User: How does a small helical binder grip a surface where oily and aromatic side chains lie among charged ones? My target is the replicase from Coetzeevirus, and the design is a 73-residue minibinder.

Target: MSLLDKIKKAQAQPRLEYDLSDLKNGTYDGKLISIKQDTLADYEVYKFDYEVVHGEEHYRFEDVMFVNSDVDKLESQVMFRVVPFYEAGIVKDAAIEKAMSNLPGFFNYIVEKAKDIPVKVRLKHTTYNGKERDDIVLQSVKVPKQAESDDAPF

Starting binder: QYRNETEDEIKYEKDRQDLEKMVFAAYVSAPEADKAEFAELYDQVSDVTDPEELEAVEEQFEEFMEEVRRESQ

Co-folded model of the target and the binder:
């Protein structure tokens, strides 16, 4: 890959803004771009990154899921984030049944199935002892219903 | 972003998330008669801003779960 090709590739992908302080609380249109494993203060996490275009800016809304050794807590964290994809019909029962036995594989499956599918993501500015924080929640996943309309032609 | 946060701040957010999602799971699974209380607890978790508030909501959730358990005996 030439230097020119690298420059063009970088220019074709918008730089995502992490600072959300100029945005009001509310629901934004976006898309899931990645789910990546990381570590915060020795806690294992998965980072759900959403791209949100608002005005002329491209933002990165990042939802951090903590991996808890308590299975019920982990299942609750996973299912809370997966239900919107399941309700949209892009995550199937069989994948959900295998999710907890292979969490990295399940999240890769979601990223692939959710590619280019519009989502709605809620932003809520919160505080901890007076320090600002951003709470990011996937609210819904939108899938066109063209296939369903084929079942009842009128 | 958690890069610059203290260990206490990160632990707080972990505990808040765990409680919030456990309350949501309880809401989803609850009989209709109990859903309103779980929905209120979920809203309260969403509004906490410090460890004392979080502990208060957690105590309320645990007390209601005990009440629900007693009623199912």
């Amino acid at each position: 890959m030439s230097l020119l090709d690298k420059i063009k590739k970088a220019q074709a992908q918008p730089r995502l803004e992490y600072d959300l302080s100029d945005l009001k609380n509310g629901t934004y249109d976006g898309k899931l771009i990645s789910i990546k494993q990381d570590t915060l203060a020795d806690y294992e996490v998965y980072k759900f990154d959403y791209e949100v275009v608002h005005g002329e800016e491209h933002y990165r809304f990042e939802d951090v899921m903590f991996v808890n050794s308590d299975v019920d807590k982990l299942e609750s964290q996973v299912m809370f984030r997966v239900v919107p994809f399941y309700e949209a019909g892009i995550v199937k029962d069989a994948a959900i049944e295998k999710a907890m036995s292979n969490l990295p594989g399940f999240f890769n499956y979601i990223v692939e199935k959710a590619k280019d599918i519009p989502v709605k993501v809620r932003l809520k500015h919160t505080t901890y002892n007076g320090k600002e924080r951003d709470d990011i929640v996937l609210q819904s996943v939108k899938v066109p219903k063209q296939a369903e309309s084929d079942d009842a032609p009128f | 972003q958690y890069r610059n946060e203290t260990e206490d701040e990160i632990k707080y957010e972990k505990d808040r998330q765990d409680l919030e999602k456990m309350v949501f799971a309880a809401y989803v699974s609850a009989p209709e008669a109990d859903k309103a209380e779980f929905a209120e607890l979920y809203d309260q978790v969403s509004d906490v801003t410090d460890p004392e508030e979080l502990e208060a909501v957690e105590e309320q959730f645990e007390e209601f779960m005990e009440e629900v358990r007693r009623e199912s005996q």

Expert: It has to cover the nonpolar patches while leaving nearby polar groups a partner or access to water. The binder's first helix makes most of the starting contacts, running past target L40, Y43 and F66 toward a helix bearing K73, Q77 and F80. Its second helix reaches target K124, and its third meets target Y128. All structures and binding effects here come from computation rather than measurement.

User: What does the replacement D47W do to the binder?

Expert: Computed binding stays about level. D47, in the second helix, forms a salt bridge with target K124, and tryptophan rests against that lysine instead. One contact may offset the other. The starting design remains the incumbent, the best so far, on which each variant is built and against which it is judged.

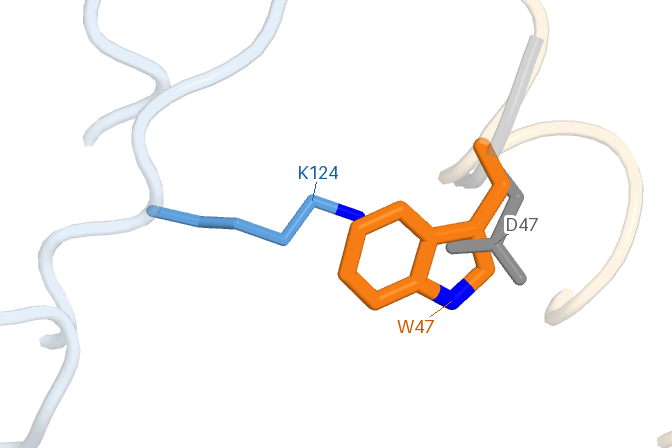
D47W beside target K124, with the old side chain gray, the new one orange and the target blue. These views use one predicted model apiece and draw its polar contacts as dashes; the text goes by what most predictions agree on, which may be fewer bonds.

User: What about Y2K+R16K?

Expert: This variant ranks about the same and is set aside. Y2, in the binder's opening loop, lies against target L40, while R16, in its first helix, pairs with target D135. Neither lysine finds a lasting partner, which suggests those contacts are dispensable, though new hydrogen bonds elsewhere may compensate.

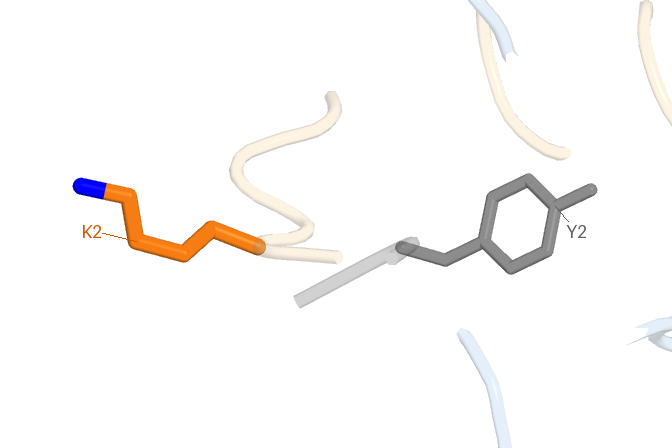
Y2K, with the old binder overlaid on the new pose and no target residue near enough to draw.

User: And Q1R?

Expert: There is no clear predicted gain or loss, so Q1 stays. This terminal glutamine only grazes target Y18 and E62. Arginine settles against Y18, but that contact apparently adds little.

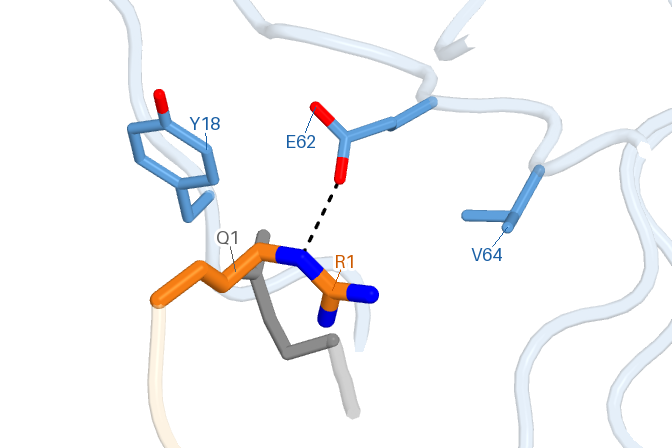
Q1R near target Y18, E62 and V64, with the old binder superposed on the new pose.

User: How does F24L fare?

Expert: The modelled interface holds steady, and the incumbent stands. Leucine takes over phenylalanine's contact with target F80, late in the first helix, and binder A25 and V28 now meet that ring too. A smaller nonpolar side chain seems sufficient for this contact.

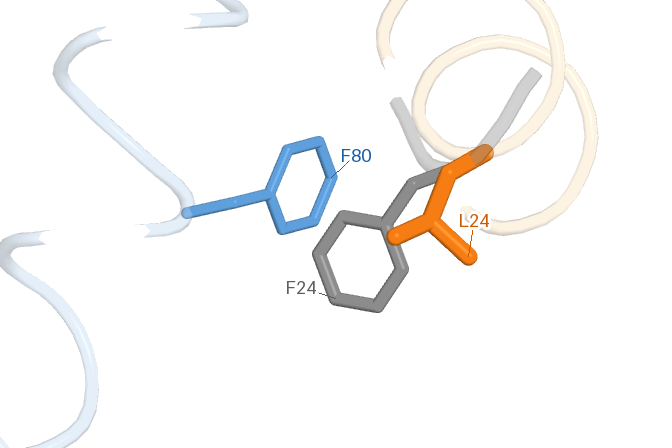
F24L beside target F80.

User: What happens with R16A+F24L?

Expert: The predicted loss is large, and the pair is dropped. The binder can no longer be placed reliably, so its contacts cannot be read. Since F24L alone is neutral, suspicion falls on R16A or the combination. Losing the salt bridge to target D135 is not explanation enough, because the R16K variant also loses it and holds its rank.

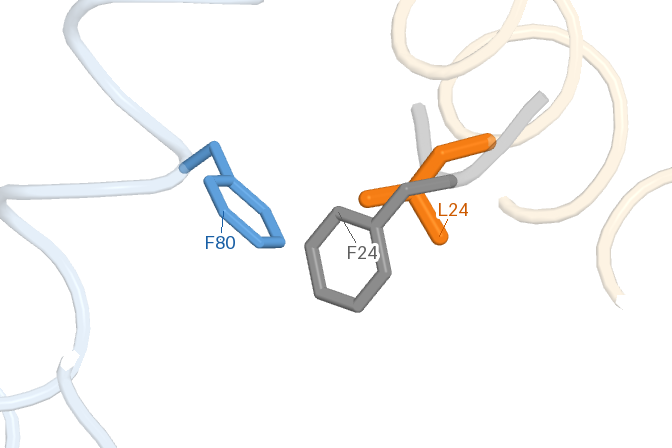
F24L from this pair, with target F80.

User: And K11T+K21L, both in the first helix?

Expert: Computed binding goes down sharply, so both lysines stay. Threonine turns a faint touch on target Y43 into a hydrogen bond. Binder K21 stretches along target S76, Q77 and F80, whereas leucine meets K73, S76 and Q77. Binder D18 also loses its contacts with target K73 and Q77, and binder M22 leaves target D72. A short, branched side chain may seat the helix poorly, though the two replacements cannot be separated.

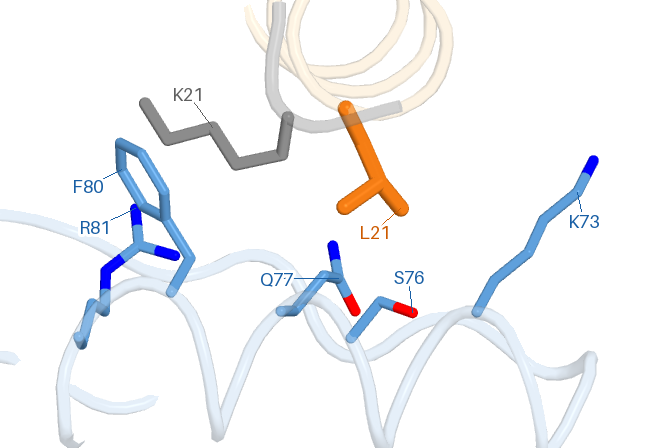
K21L among target K73, S76, Q77, F80 and R81.

User: What does Q17S do?

Expert: It ranks higher and becomes the incumbent. Midway along the first helix, glutamine hydrogen-bonds to the backbone of target V64 and leans on F66. Serine instead bonds to target Q77, through both backbone and side chain. Binder Q1, E7 and K11 also gain packing against target E62, A41 and Y43, respectively. The smaller polar residue plausibly lets the helix settle more snugly.

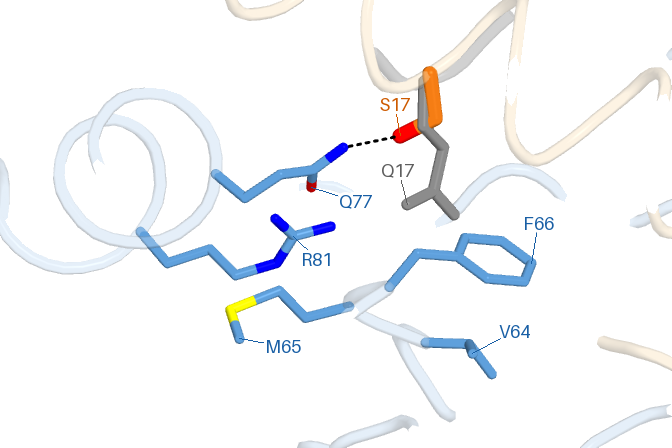
Q17S with target V64, M65, F66, Q77 and R81.

User: With S17 in place, what about Q1W+K21R?

Expert: By the model, this variant is less likely to bind, and it is not kept. In the incumbent, Q1 hydrogen-bonds to the target backbone at Y18, R60 and D134. Tryptophan trades those bonds for packing on target Y18 and D19, and binder Y2 leaves target L40. Arginine preserves the contacts of K21, along with its proximity to the like-charged target R81. The visible disruption is at the terminus, but either replacement could contribute.

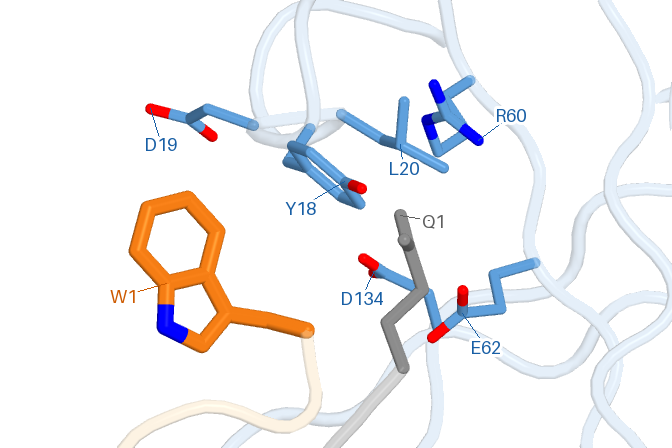
Q1W near target Y18, D19, L20, R60, E62 and D134.

User: And Q1R+K21F?

Expert: The modelled interface deteriorates greatly, so neither carries forward. Arginine keeps the backbone bond to target Y18 and pairs with D19, but gives up the other contacts of Q1. Phenylalanine covers target S76, Q77, F80 and R81. A rigid ring may suit this partly polar patch poorly, although the contacts do not readily explain so large a drop.

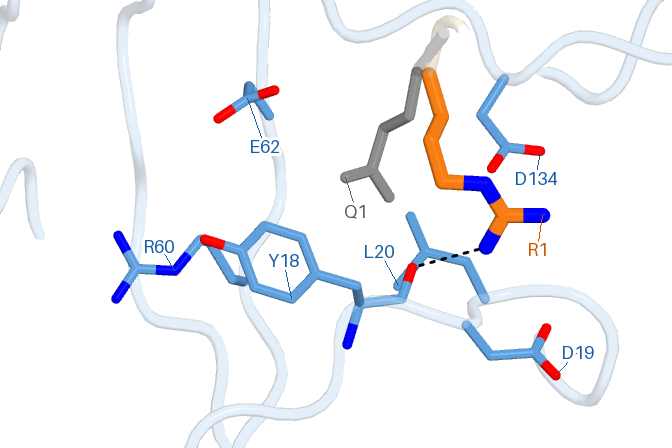
Q1R near target Y18, D19, L20, R60, E62 and D134.

User: How about D18P+D47H?

Expert: It ranks far lower and is discarded. Binder D18 hydrogen-bonds to target N68 and Q77, while proline merely sits against K73 and Q77, and binder S17 loses its backbone bond. Histidine gives up the salt bridge to target K124. Since D47W loses that bridge harmlessly, proline is the likelier cause: it lacks a backbone NH and tends to distort helices.

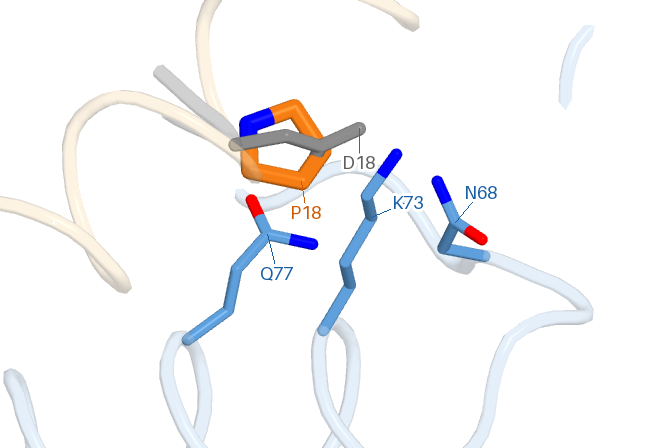
D18P with target N68, K73 and Q77.

User: What comes of Y2R+K21H?

Expert: A large predicted loss, leaving the incumbent in place. Y2 now nestles against target L40, V64 and F66, and arginine abandons that patch for the backbone of target E132. Binder Q1 and E7 shed contacts too. Histidine keeps the neighbors of K21 and hydrogen-bonds to target R81. Uncovering the nonpolar patch may hurt, but the earlier Y2K variant is neutral, so losing K21 is also suspect.

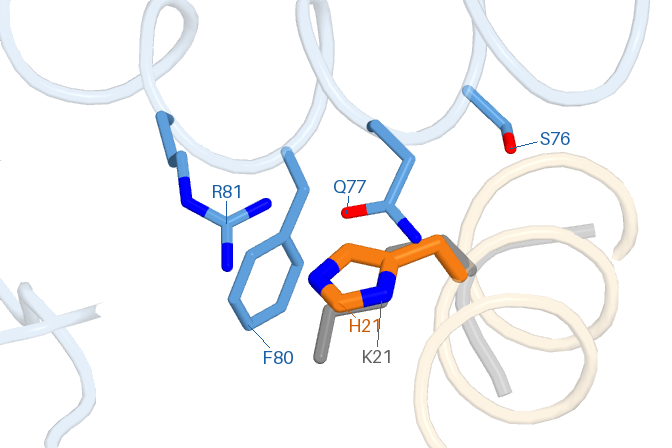
K21H with target S76, Q77, F80 and R81.

User: And E13D+D47R?

Expert: Computed binding hardly moves, and the pair is not adopted. In the first helix, aspartate retains the salt bridge of E13 to target R133 without its packing, suggesting that charge matters more than length there. Arginine at 47 has no stable partner, another sign that the bridge to target K124 is optional.

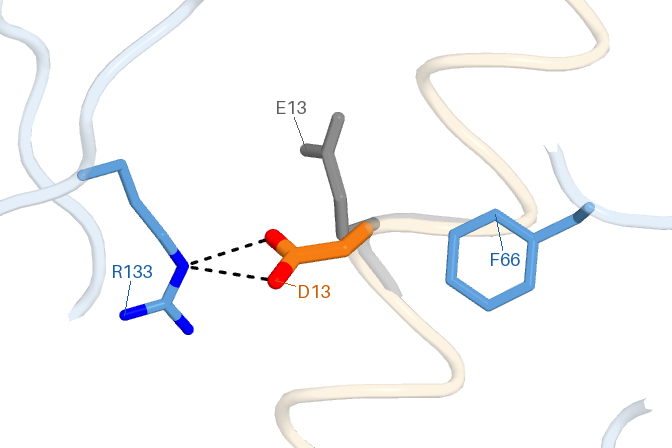
E13D beside target F66 and R133.

User: What about K14A+T49S?

Expert: It ranks alongside the incumbent, which stays. Alanine still touches target Y43 and F66, so lysine's length and charge appear unnecessary at this first-helix position. In the binder loop at 49, threonine and serine both only brush target Y128.

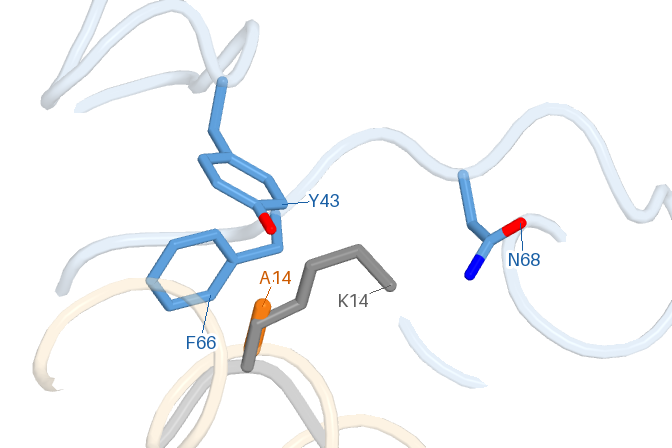
K14A with target Y43, F66 and N68.

User: And Q1L+D50V?

Expert: The model finds it about as likely to bind, so nothing carries forward. Leucine rests on target Y18 without the hydrogen bonds of Q1, implying that those bonds contribute little. That shifts suspicion toward position 21 in the earlier pairs with Q1. Binder loop position 50 skims target Y128 and N129 with either side chain.

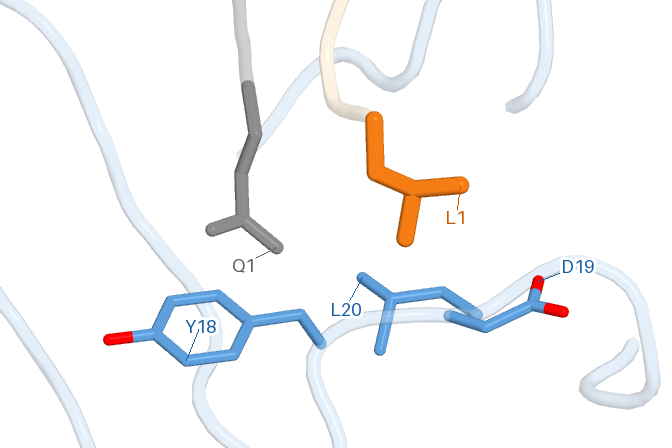
Q1L near target Y18, D19 and L20, with the old binder overlaid on the new pose.

User: How does F24W+S46E fare?

Expert: The modelled interface improves, making this the incumbent. Binder F24 contacts target M79 and F80, and the broader tryptophan ring also reaches V83. In the second helix, glutamate exchanges serine's backbone hydrogen bond to target K124 for a salt bridge with target R122, while binder D47 loses its own bridge. Wider nonpolar coverage and the new charge pair are both plausible reasons, but neither replacement is seen alone.

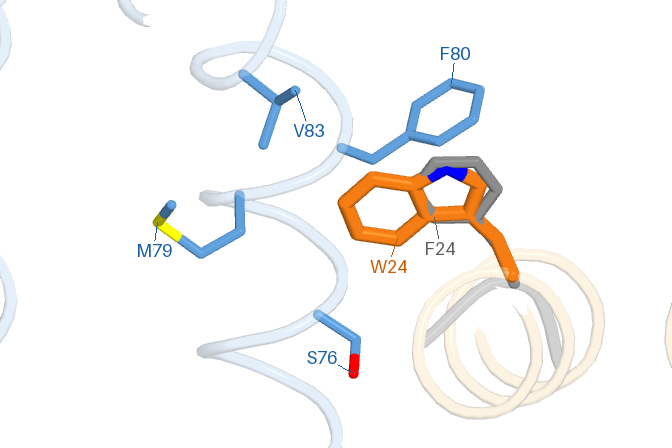
F24W with target S76, M79, F80 and V83.

User: On that design, what does Y12F do?

Expert: The ranking is essentially unchanged, and tyrosine stays. Either ring, projecting from the first helix, lies against target Y128, so the hydroxyl seems unimportant.

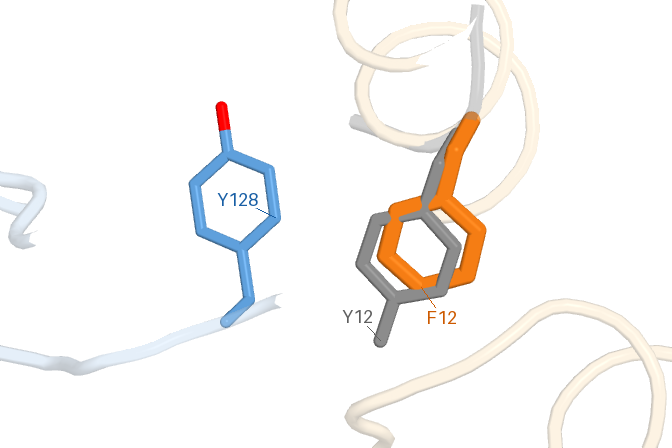
Y12F beside target Y128.

User: And Q1N+T49S?

Expert: Neither a gain nor a loss is predicted, and the incumbent holds. The shorter asparagine hydrogen-bonds to target D134 but gives up target Y18, L20 and E62, while binder position 49 remains at the fringe. Again, the terminal residue's contacts look expendable.

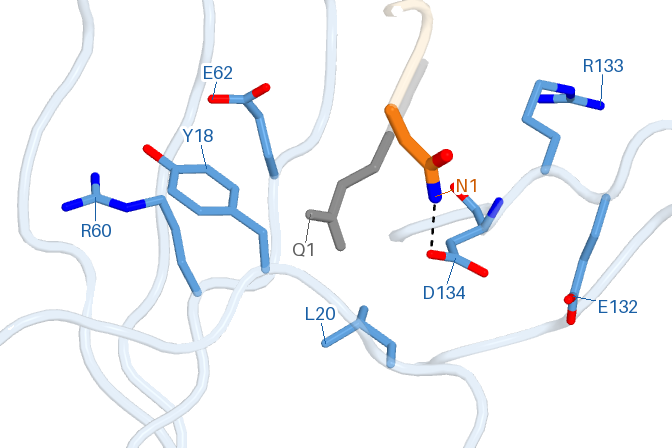
Q1N near target Y18, L20, E62 and D134.

User: What about Q1N+E5A?

Expert: Computed binding is much the same, so the pair is left out. Asparagine only grazes target D134, and alanine removes the opening loop's salt bridge to target R133. Binder Y2 also slips off target F66 and R133. Contacts from a probably flexible tail may barely repay the cost of holding it still.

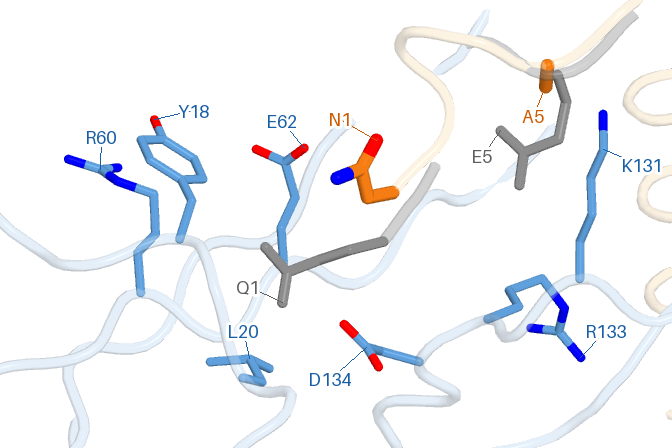
Q1N+E5A with target residues including Y18, E62, R133 and D134.

User: Which design is best overall?

Expert: The one carrying Q17S+F24W+S46E. It ranks far higher than the start, and its interface is predicted with confidence.

Final binder: QYRNETEDEIKYEKDRSDLEKMVWAAYVSAPEADKAEFAELYDQVEDVTDPEELEAVEEQFEEFMEEVRRESQ

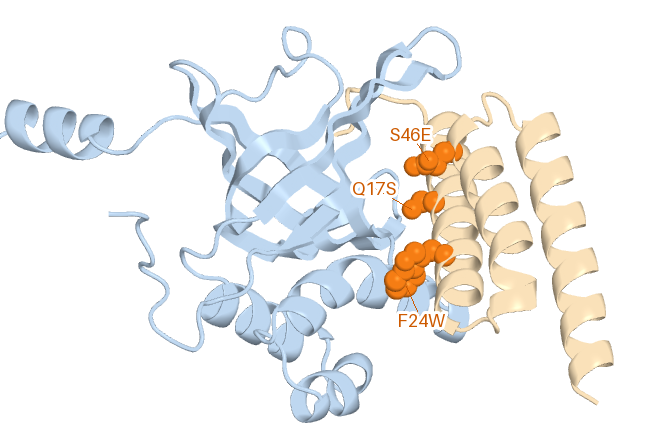
The final complex, with the target pale blue, the binder pale orange and the side chains of Q17S+F24W+S46E as orange spheres.

User: So what does this target want from a binder?

Expert: The predictions favor an unbroken first helix whose chemistry matches each patch it crosses. At its center, a small polar S17 and an acidic D18 hydrogen-bond to target Q77, while K21 lies along target S76, Q77 and F80. Nonpolar contacts flank them: binder I10, never varied, sits among target L40, A41, Y43 and F66, and binder W24 covers target M79, F80 and V83. That large ring is favored jointly with an acidic E46 facing target R122. An aromatic residue at binder position 12 and an acid at 13 maintain the contacts with target Y128 and R133.

Binder positions 5, 14, 47, 49 and 50 tolerate the replacements tried, as position 1 often does. The predictions argue against proline at 18, against R16A together with F24L, and against replacing K21. Every variant lacking that lysine ranks lower, although each also carries another replacement, so its closeness to the positive target R81 is not reason enough to remove it.